The starting design is a nanobody of 118 residues, modelled against a stretch of loop and strand on its target, a RimM N-terminal domain-containing protein from a Gemmatimonadota bacterium. Every structure and binding outcome described here is computed rather than measured.

Target sequence: MAREGRDADRYGALAPQEGRRTRQINASARDARRVVGRLRKPHGQHGEVAVFPLVEKPGTVFVPKARLYVLDEDRKVVAGPLVIARRRSYHREWLLGFEGVTSREAVEAWRDQLVAVDE

Starting design: QLQLVESGGGLVQAGGSLRLSCTASGSTYAMGWFRQGPGKEREFVASITVKFGDTYYADSVKGRFTISRDNAKNTLYLQMNSLKSEDTAVYYCAANLVPGNLRNFDHWGKGTRVTVSS

In silico complex, binder last:
Amino acid sequence: MAREGRDADRYGALAPQEGRRTRQINASARDARRVVGRLRKPHGQHGEVAVFPLVEKPGTVFVPKARLYVLDEDRKVVAGPLVIARRRSYHREWLLGFEGVTSREAVEAWRDQLVAVDE
Amino acid sequence: QLQLVESGGGLVQAGGSLRLSCTASGSTYAMGWFRQGPGKEREFVASITVKFGDTYYADSVKGRFTISRDNAKNTLYLQMNSLKSEDTAVYYCAANLVPGNLRNFDHWGKGTRVTVSS
Repeated sequence: MAREGRDADRYGALAPQEGRRTRQINASARDARRVVGRLRKPHGQHGEVAVFPLVEKPGTVFVPKARLYVLDEDRKVVAGPLVIARRRSYHREWLLGFEGVTSREAVEAWRDQLVAVDE
Repeated sequence: QLQLVESGGGLVQAGGSLRLSCTASGSTYAMGWFRQGPGKEREFVASITVKFGDTYYADSVKGRFTISRDNAKNTLYLQMNSLKSEDTAVYYCAANLVPGNLRNFDHWGKGTRVTVSS
């Protein structure tokens, strides 16, 4: 599914549980996590993932020990926290490895899903 | 091998309360409760992450059920209040040992039966 018609789908489209449709389009709950990237695809055989950043300074977010939460299309947490163990910049993406996540098969389930941090 | 042992099921009147327990034989990343009612598919009820304590609930039980853990006893609880007849089910304790899905789990207990009478 293309997300182009919903540029803000990653965090600006979330409505509170009430589903109210107001001028505040895509408002999220005050305690909602902040979307910081998309888990694009697995990288290598040892549980690393190529992550496309959705923030302006990803090197300040994708740091060791940071906790990432995987979100579904409705911005509900479906996996995590994934605790960053290894990180490196690679072209326009970041290659991240997570504590306890050691196989390609483990991360394949998160392909194309958004990741968020606690505020 | 991880073993999950549920207890606390039984017969209770509608509007009543019941607390389920589940003891895990080893370390877990996340634990949860699922249930299967008569003639229904098994469904997610609630889950909790062990280290950080994040909780997640099915909409049908929010405000009535509370998931919690005693980390020292390696024991998971489900406090069920304001029980309804539709809560009648076999309740299963479940766990994941590594980071993964918080609404579907790889390890399962044998279940404990809860019957809510009108």

Residues are numbered sequentially along each chain, not by an antibody scheme. From the binder's first hypervariable loop, Tyr29 rests on target Gly80 and hydrogen-bonds to the backbone of Gly80 and Pro81. In and around the second loop, Thr49 meets target Pro81, Phe52 covers target Arg67, Pro81 and Val83, Asp54 hydrogen-bonds to target Tyr69, and Tyr56 leans on target Val77.

In the third loop, Pro99 lies against target Gly100 and Val101. Binder Leu102 touches target Val78 and Ala79 and pairs its backbone with that of Val78, while binder Arg103 hydrogen-bonds to the backbone of target Val77. Each mutant is made from, and compared with, the best design so far, called the working design.

The first mutant has serine in place of binder Asp54, and the predicted result is a large loss of binding. Aspartate hydrogen-bonds to target Tyr69, whereas the mutant cannot be placed reliably on the target. Shorter and uncharged, serine is probably a poorer partner for the tyrosine hydroxyl.

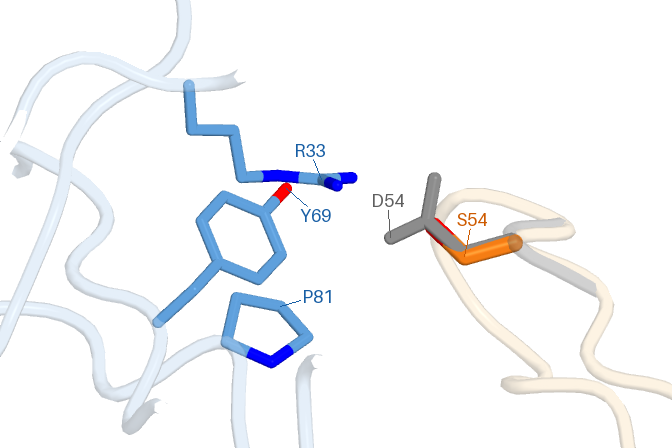
Serine (orange) in place of binder Asp54 (gray), overlaid on the earlier pose, with target Arg33, Tyr69 and Pro81 (blue). In every panel, a dashed line is a polar contact in that particular model; the text follows the consensus of the predictions, so the two can differ.

According to the prediction, glutamate in place of Leu102 makes the binder far worse at holding the target. Leucine lies against target Val78 and Ala79, but glutamate yields no dependable arrangement. Burying a charge on this nonpolar patch is likely to be costly.

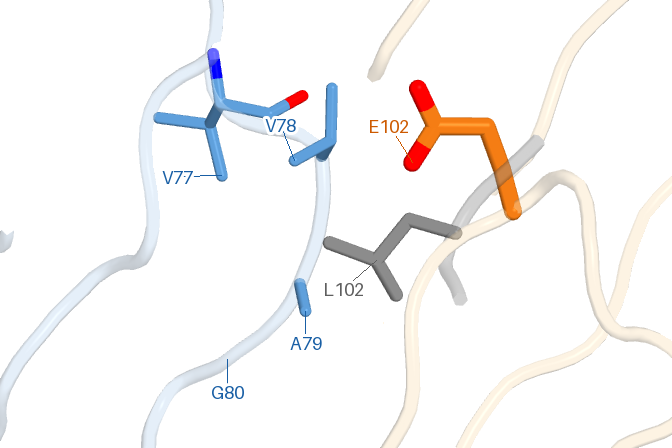
Glutamate in place of binder Leu102, overlaid on the earlier pose, with target Val77, Val78, Ala79 and Gly80.

With serine in place of binder Asn101, computed binding appears greatly enhanced. Asparagine only grazes target Val78 and Ala79, and serine brushes these and Trp110 just as lightly. The binder shifts, however: its Gly100 gains a backbone-to-backbone hydrogen bond with target Gly80, and its Arg103 settles against target Val78. The smaller side chain may let the loop seat more closely. This mutant becomes the working design.

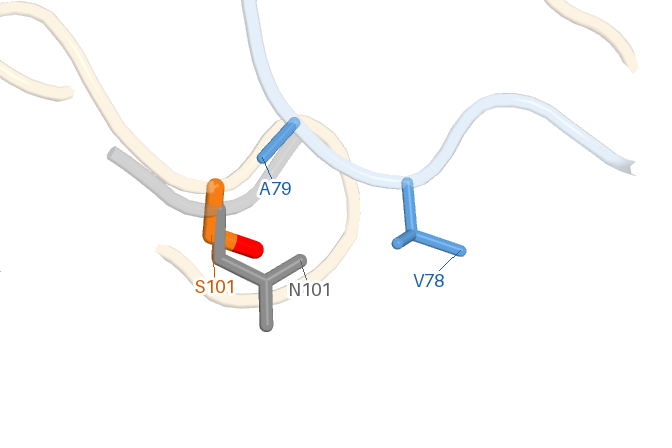
Serine in place of binder Asn101, the old binder overlaid on the new pose, with target Val78 and Ala79.

With arginine in place of binder Gly100, interaction with the target is expected to be strongly disfavoured. Glycine bonds to the backbone of target Gly80, while the mutant's position is uncertain. So close an approach may leave little room for a side chain.

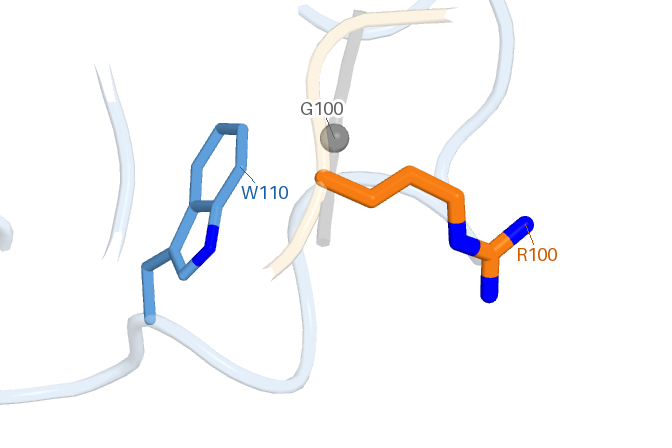
Arginine in place of binder Gly100, with target Trp110.

For threonine in place of binder Pro99, the computed result is a large loss relative to the working design. Proline sits against target Gly100 and Val101, and no trustworthy complex emerges with threonine. The ring plausibly supplies both a nonpolar surface and a restraint on loop shape.

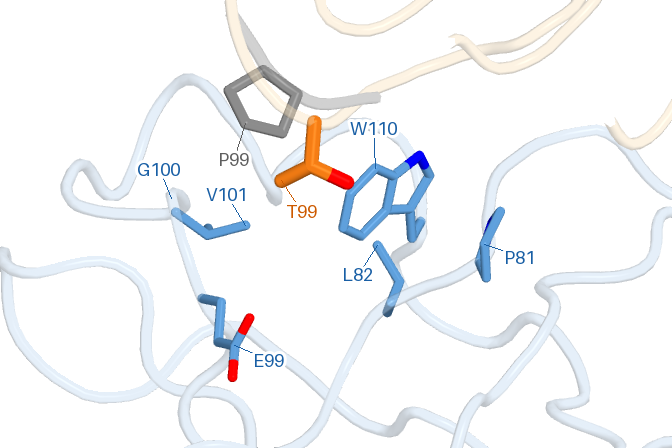
Threonine in place of binder Pro99, with target Pro81, Gly100, Val101 and Trp110.

Aspartate in place of Ser101 is predicted to make the binder worse at holding the target. Of serine's glancing contacts, only that with target Val78 remains. The binder moves, losing the bond from its Gly100 to target Gly80, the packing of its Arg103 on target Val78, and a salt bridge from its Asp59 to target Lys76. Aspartate resembles asparagine in size, which suggests that smallness matters here.

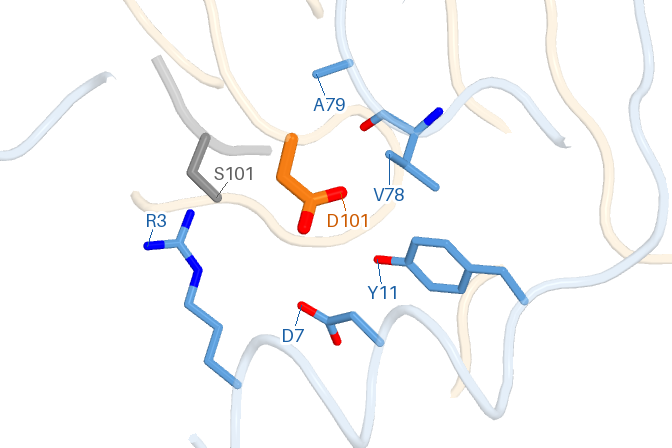
Aspartate in place of binder Ser101, with target Tyr11, Val78 and Ala79.

With methionine in place of binder Arg103, modelled binding appears sharply diminished. Arginine bonds to the backbone of target Val77 and lies along Val78, whereas the mutant finds no convincing fit. Methionine is long, but its side chain cannot donate that hydrogen bond, which may explain the loss.

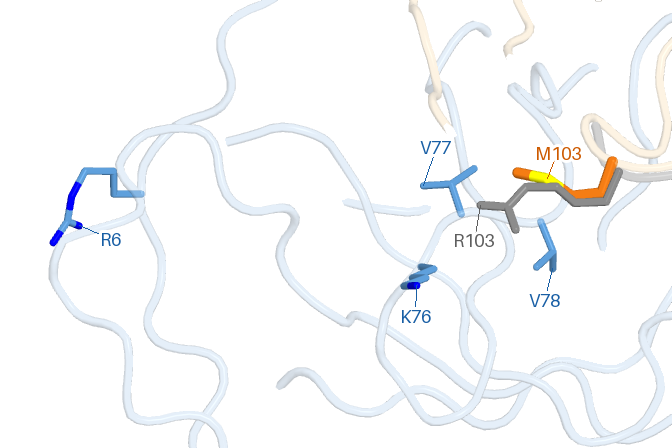
Methionine in place of binder Arg103, with target Lys76, Val77 and Val78.

When leucine stands in place of binder Tyr29, the interaction is predicted to be heavily disfavoured. Tyrosine rests on target Gly80 and bonds to the backbone there and at Pro81. Leucine leaves the binding mode unresolved, perhaps because it has neither the flat ring nor the hydroxyl.

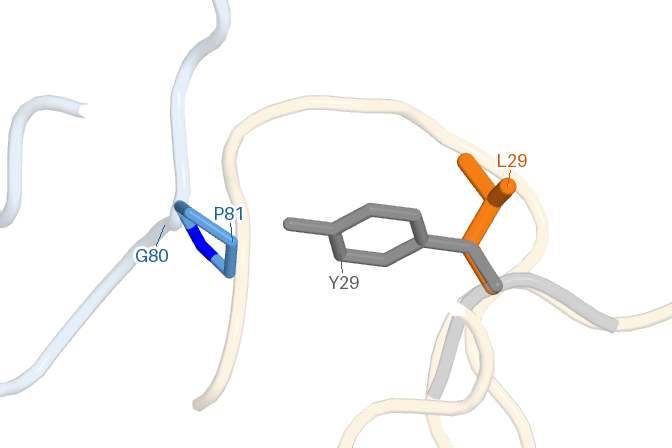
Leucine in place of binder Tyr29, overlaid on the earlier pose, with target Gly80 and Pro81.

Arginine in place of binder Tyr56 gives a large loss in predicted binding. Tyrosine leans on target Val77, but the mutant's contacts cannot be assigned with confidence. A flexible, charged side chain probably covers the valine less well than an aromatic ring.

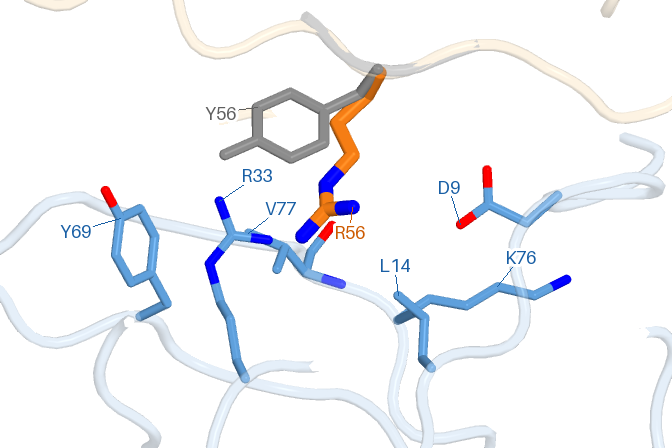
Arginine in place of binder Tyr56, overlaid on the earlier pose, with target Arg33, Tyr69, Lys76 and Val77.

According to the prediction, tyrosine in place of Arg103 leaves the binder much less able to hold the target. Arginine's contacts with target Val77 and Val78 give way to an ill-defined complex. Tyrosine can donate a hydrogen bond, so arginine's reach, flexibility or charge may also count.

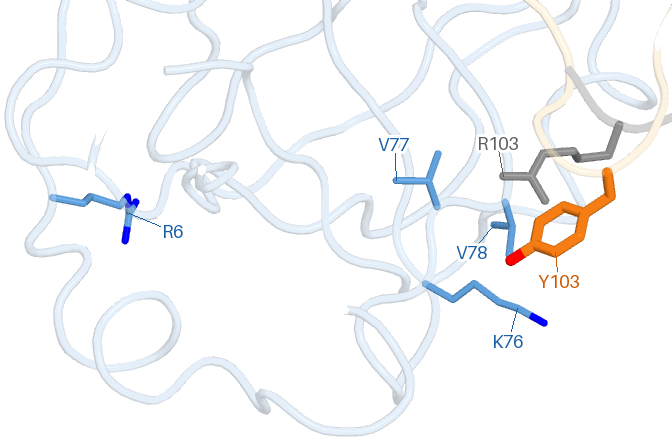
Tyrosine in place of binder Arg103, with target Lys76, Val77 and Val78.

With isoleucine in place of binder Leu102, computed binding appears enhanced. The backbone pairing with target Val78 persists, while the side chain's contacts move from Val78 and Ala79 to Val77 and Val78. Isoleucine branches next to the backbone and favours extended conformations, which may suit this strand-like pairing. The replacement joins Ser101 in the working design.

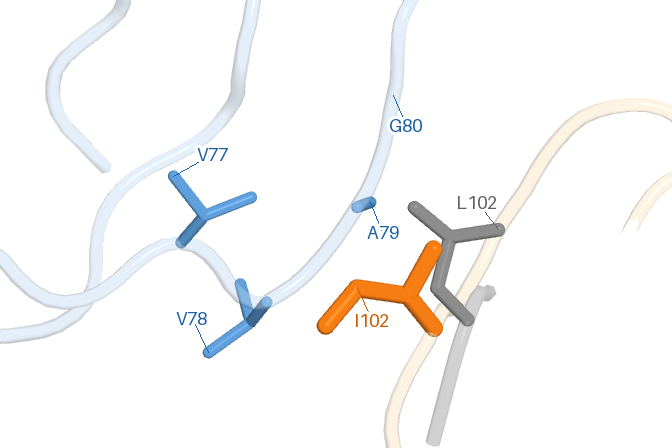
Isoleucine in place of binder Leu102, with target Val77, Val78, Ala79 and Gly80.

With aspartate in place of binder Tyr56, association is expected to be strongly disfavoured. The ring that covers target Val77 is gone, and the mutant has no well-defined seat. A short carboxylate seems a poor match for the nonpolar valine.

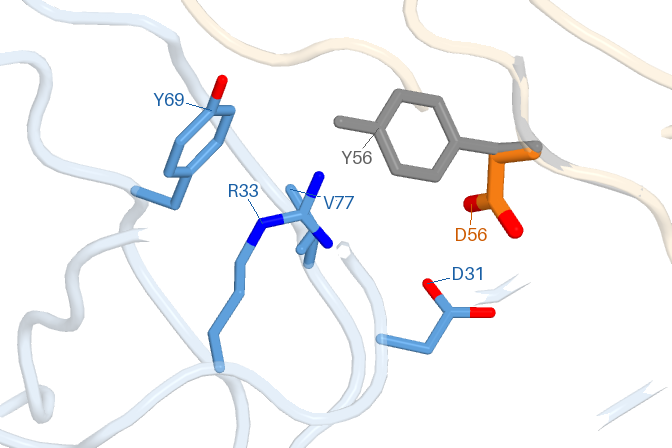
Aspartate in place of binder Tyr56, overlaid on the earlier pose, with target Asp31, Arg33, Tyr69 and Val77.

For tyrosine in place of binder Pro99, the predicted result is a steep loss of binding. Proline's fit against target Gly100 and Val101 has no reliable counterpart in the mutant. Since a large aromatic residue and the small threonine both fare badly, proline's particular shape probably matters.

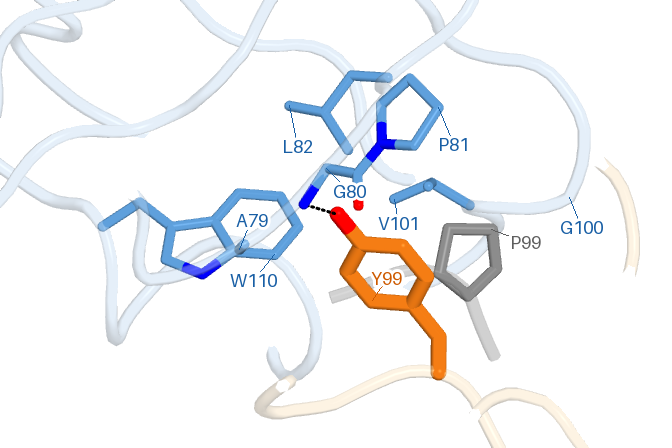
Tyrosine in place of binder Pro99, with target Pro81, Gly100, Val101 and Trp110.

Arginine in place of binder Gly100, now alongside Ile102, is predicted to give a far weaker hold on the target. This time the arginine's backbone hydrogen-bonds to target Trp110, but the bond to target Gly80 disappears, as does that from binder Tyr29 to target Pro81. The new contact apparently does not compensate.

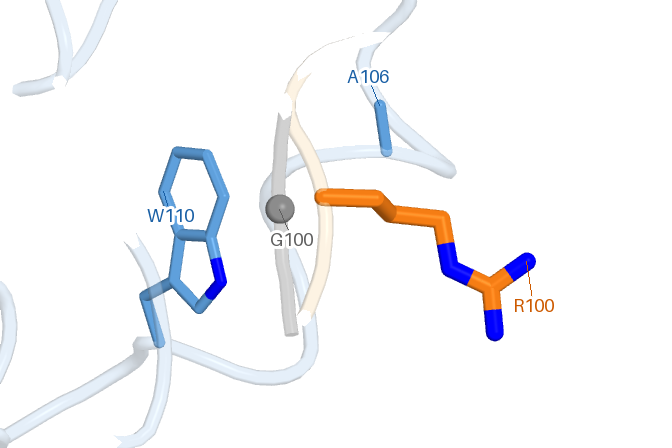
Arginine in place of binder Gly100, with target Ala106 and Trp110.

With leucine in place of binder Tyr29, also in the Ile102 background, modelled binding appears greatly diminished. Tyrosine still bonds to the backbone of target Gly80 and Pro81, and the leucine mutant again lacks a credible placement. Those bonds seem to remain important.

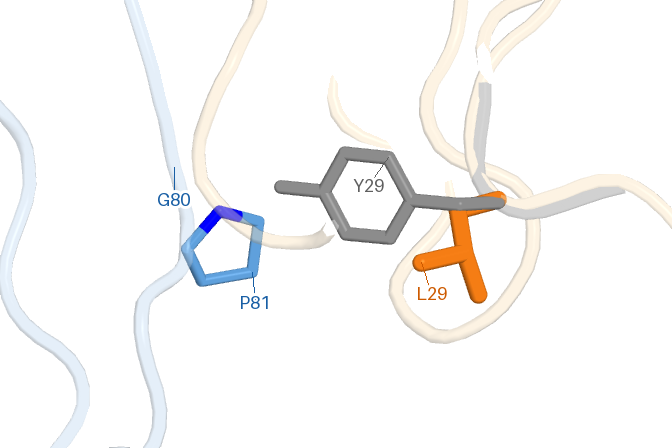
Leucine in place of binder Tyr29, overlaid on the earlier pose, with target Gly80 and Pro81.

When serine stands in place of binder Tyr56, the interaction is predicted to be heavily disfavoured. Without the ring on target Val77, the arrangement is again uncertain. Serine retains a hydroxyl, so this result, with those for arginine and aspartate, points to the ring as the useful part.

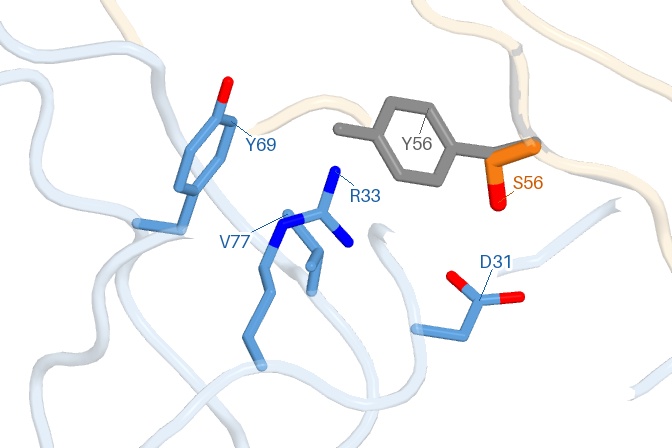
Serine in place of binder Tyr56, overlaid on the earlier pose, with target Asp31, Arg33, Tyr69 and Val77.

Serine in place of binder Gly100 gives a computed loss relative to the working design. The binder shifts, and the backbone bond with target Gly80 gives way to faint contacts with Ala79, Gly80 and Trp110. Even a small side chain seems to hinder the close approach, though at less cost than arginine.

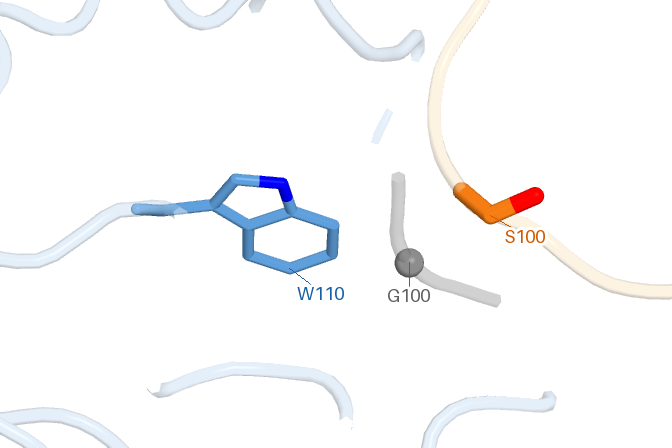
Serine in place of binder Gly100, with target Trp110.

According to the prediction, isoleucine in place of Thr49 makes the binder worse at holding the target. Both residues touch target Pro81. Binder Asp54 gains a salt bridge with target Arg67 and binder Ile102 reaches target Ala79, but binder Tyr29 loses its bond to target Gly80. That bond may outweigh the gains, though the contacts do not settle the matter.

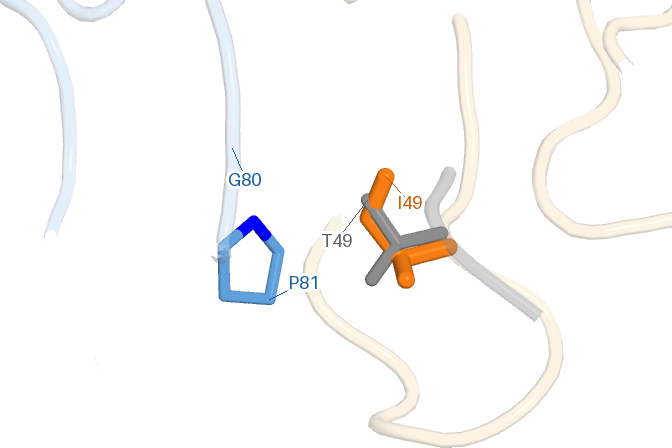
Isoleucine in place of binder Thr49, with target Gly80 and Pro81.

With methionine in place of binder Tyr29, predicted binding appears severely diminished. Tyrosine bonds to the backbone of target Gly80 and Pro81, whereas the mutant cannot be positioned securely. As with leucine, the missing hydroxyl and ring are the likely cause.

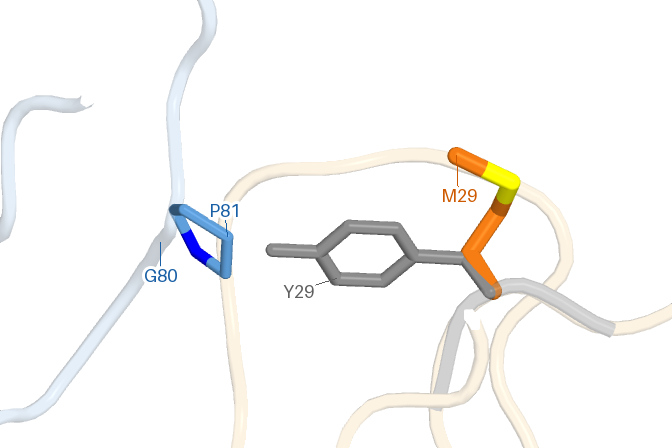
Methionine in place of binder Tyr29, overlaid on the earlier pose, with target Gly80 and Pro81.

The best design of the series carries serine in place of Asn101 and isoleucine in place of Leu102. It is predicted to bind far better than the starting design, and its interface is modelled with moderate confidence.

Final design: QLQLVESGGGLVQAGGSLRLSCTASGSTYAMGWFRQGPGKEREFVASITVKFGDTYYADSVKGRFTISRDNAKNTLYLQMNSLKSEDTAVYYCAANLVPGSIRNFDHWGKGTRVTVSS

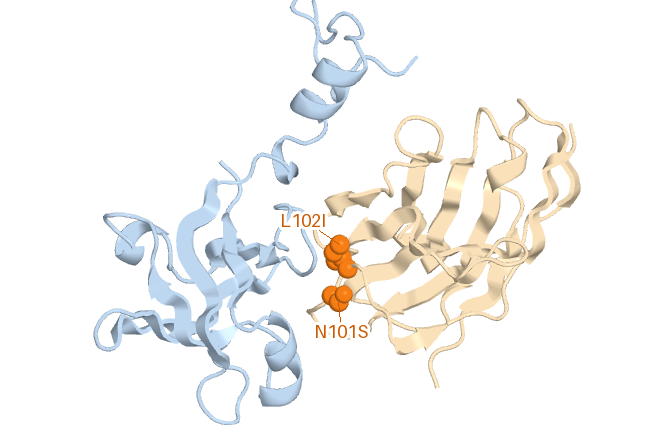
The whole final complex, with the target pale blue, the binder pale orange, and binder Ser101 and Ile102 as orange spheres.

The predictions favour a binder that hydrogen-bonds to the target's backbone between Val77 and Pro81 while covering the neighbouring nonpolar side chains. In the binder's third loop, this means proline at 99, glycine at 100 to approach target Gly80, and a small serine at 101, which in the final model bonds to the backbone of target Val78. Position 102 suits a branched hydrophobic residue, isoleucine ahead of leucine. Position 103 suits arginine, which bonds to the backbone of target Val77 and, in the final model, forms a salt bridge with target Asp72.

Elsewhere on the binder, they favour tyrosine at 29 for its bonds to the target backbone, threonine over isoleucine at 49, aspartate at 54 facing target Tyr69, and tyrosine's ring at 56 over target Val77. Binder Phe52 and Asp59 also make contacts, but no mutant tests them. The predictions argue against adding a side chain at 100, using asparagine or aspartate at 101, putting charge against the valines at 56 or 102, or giving up the proline at 99 or the hydrogen-bonding side chains at 29, 54 and 103.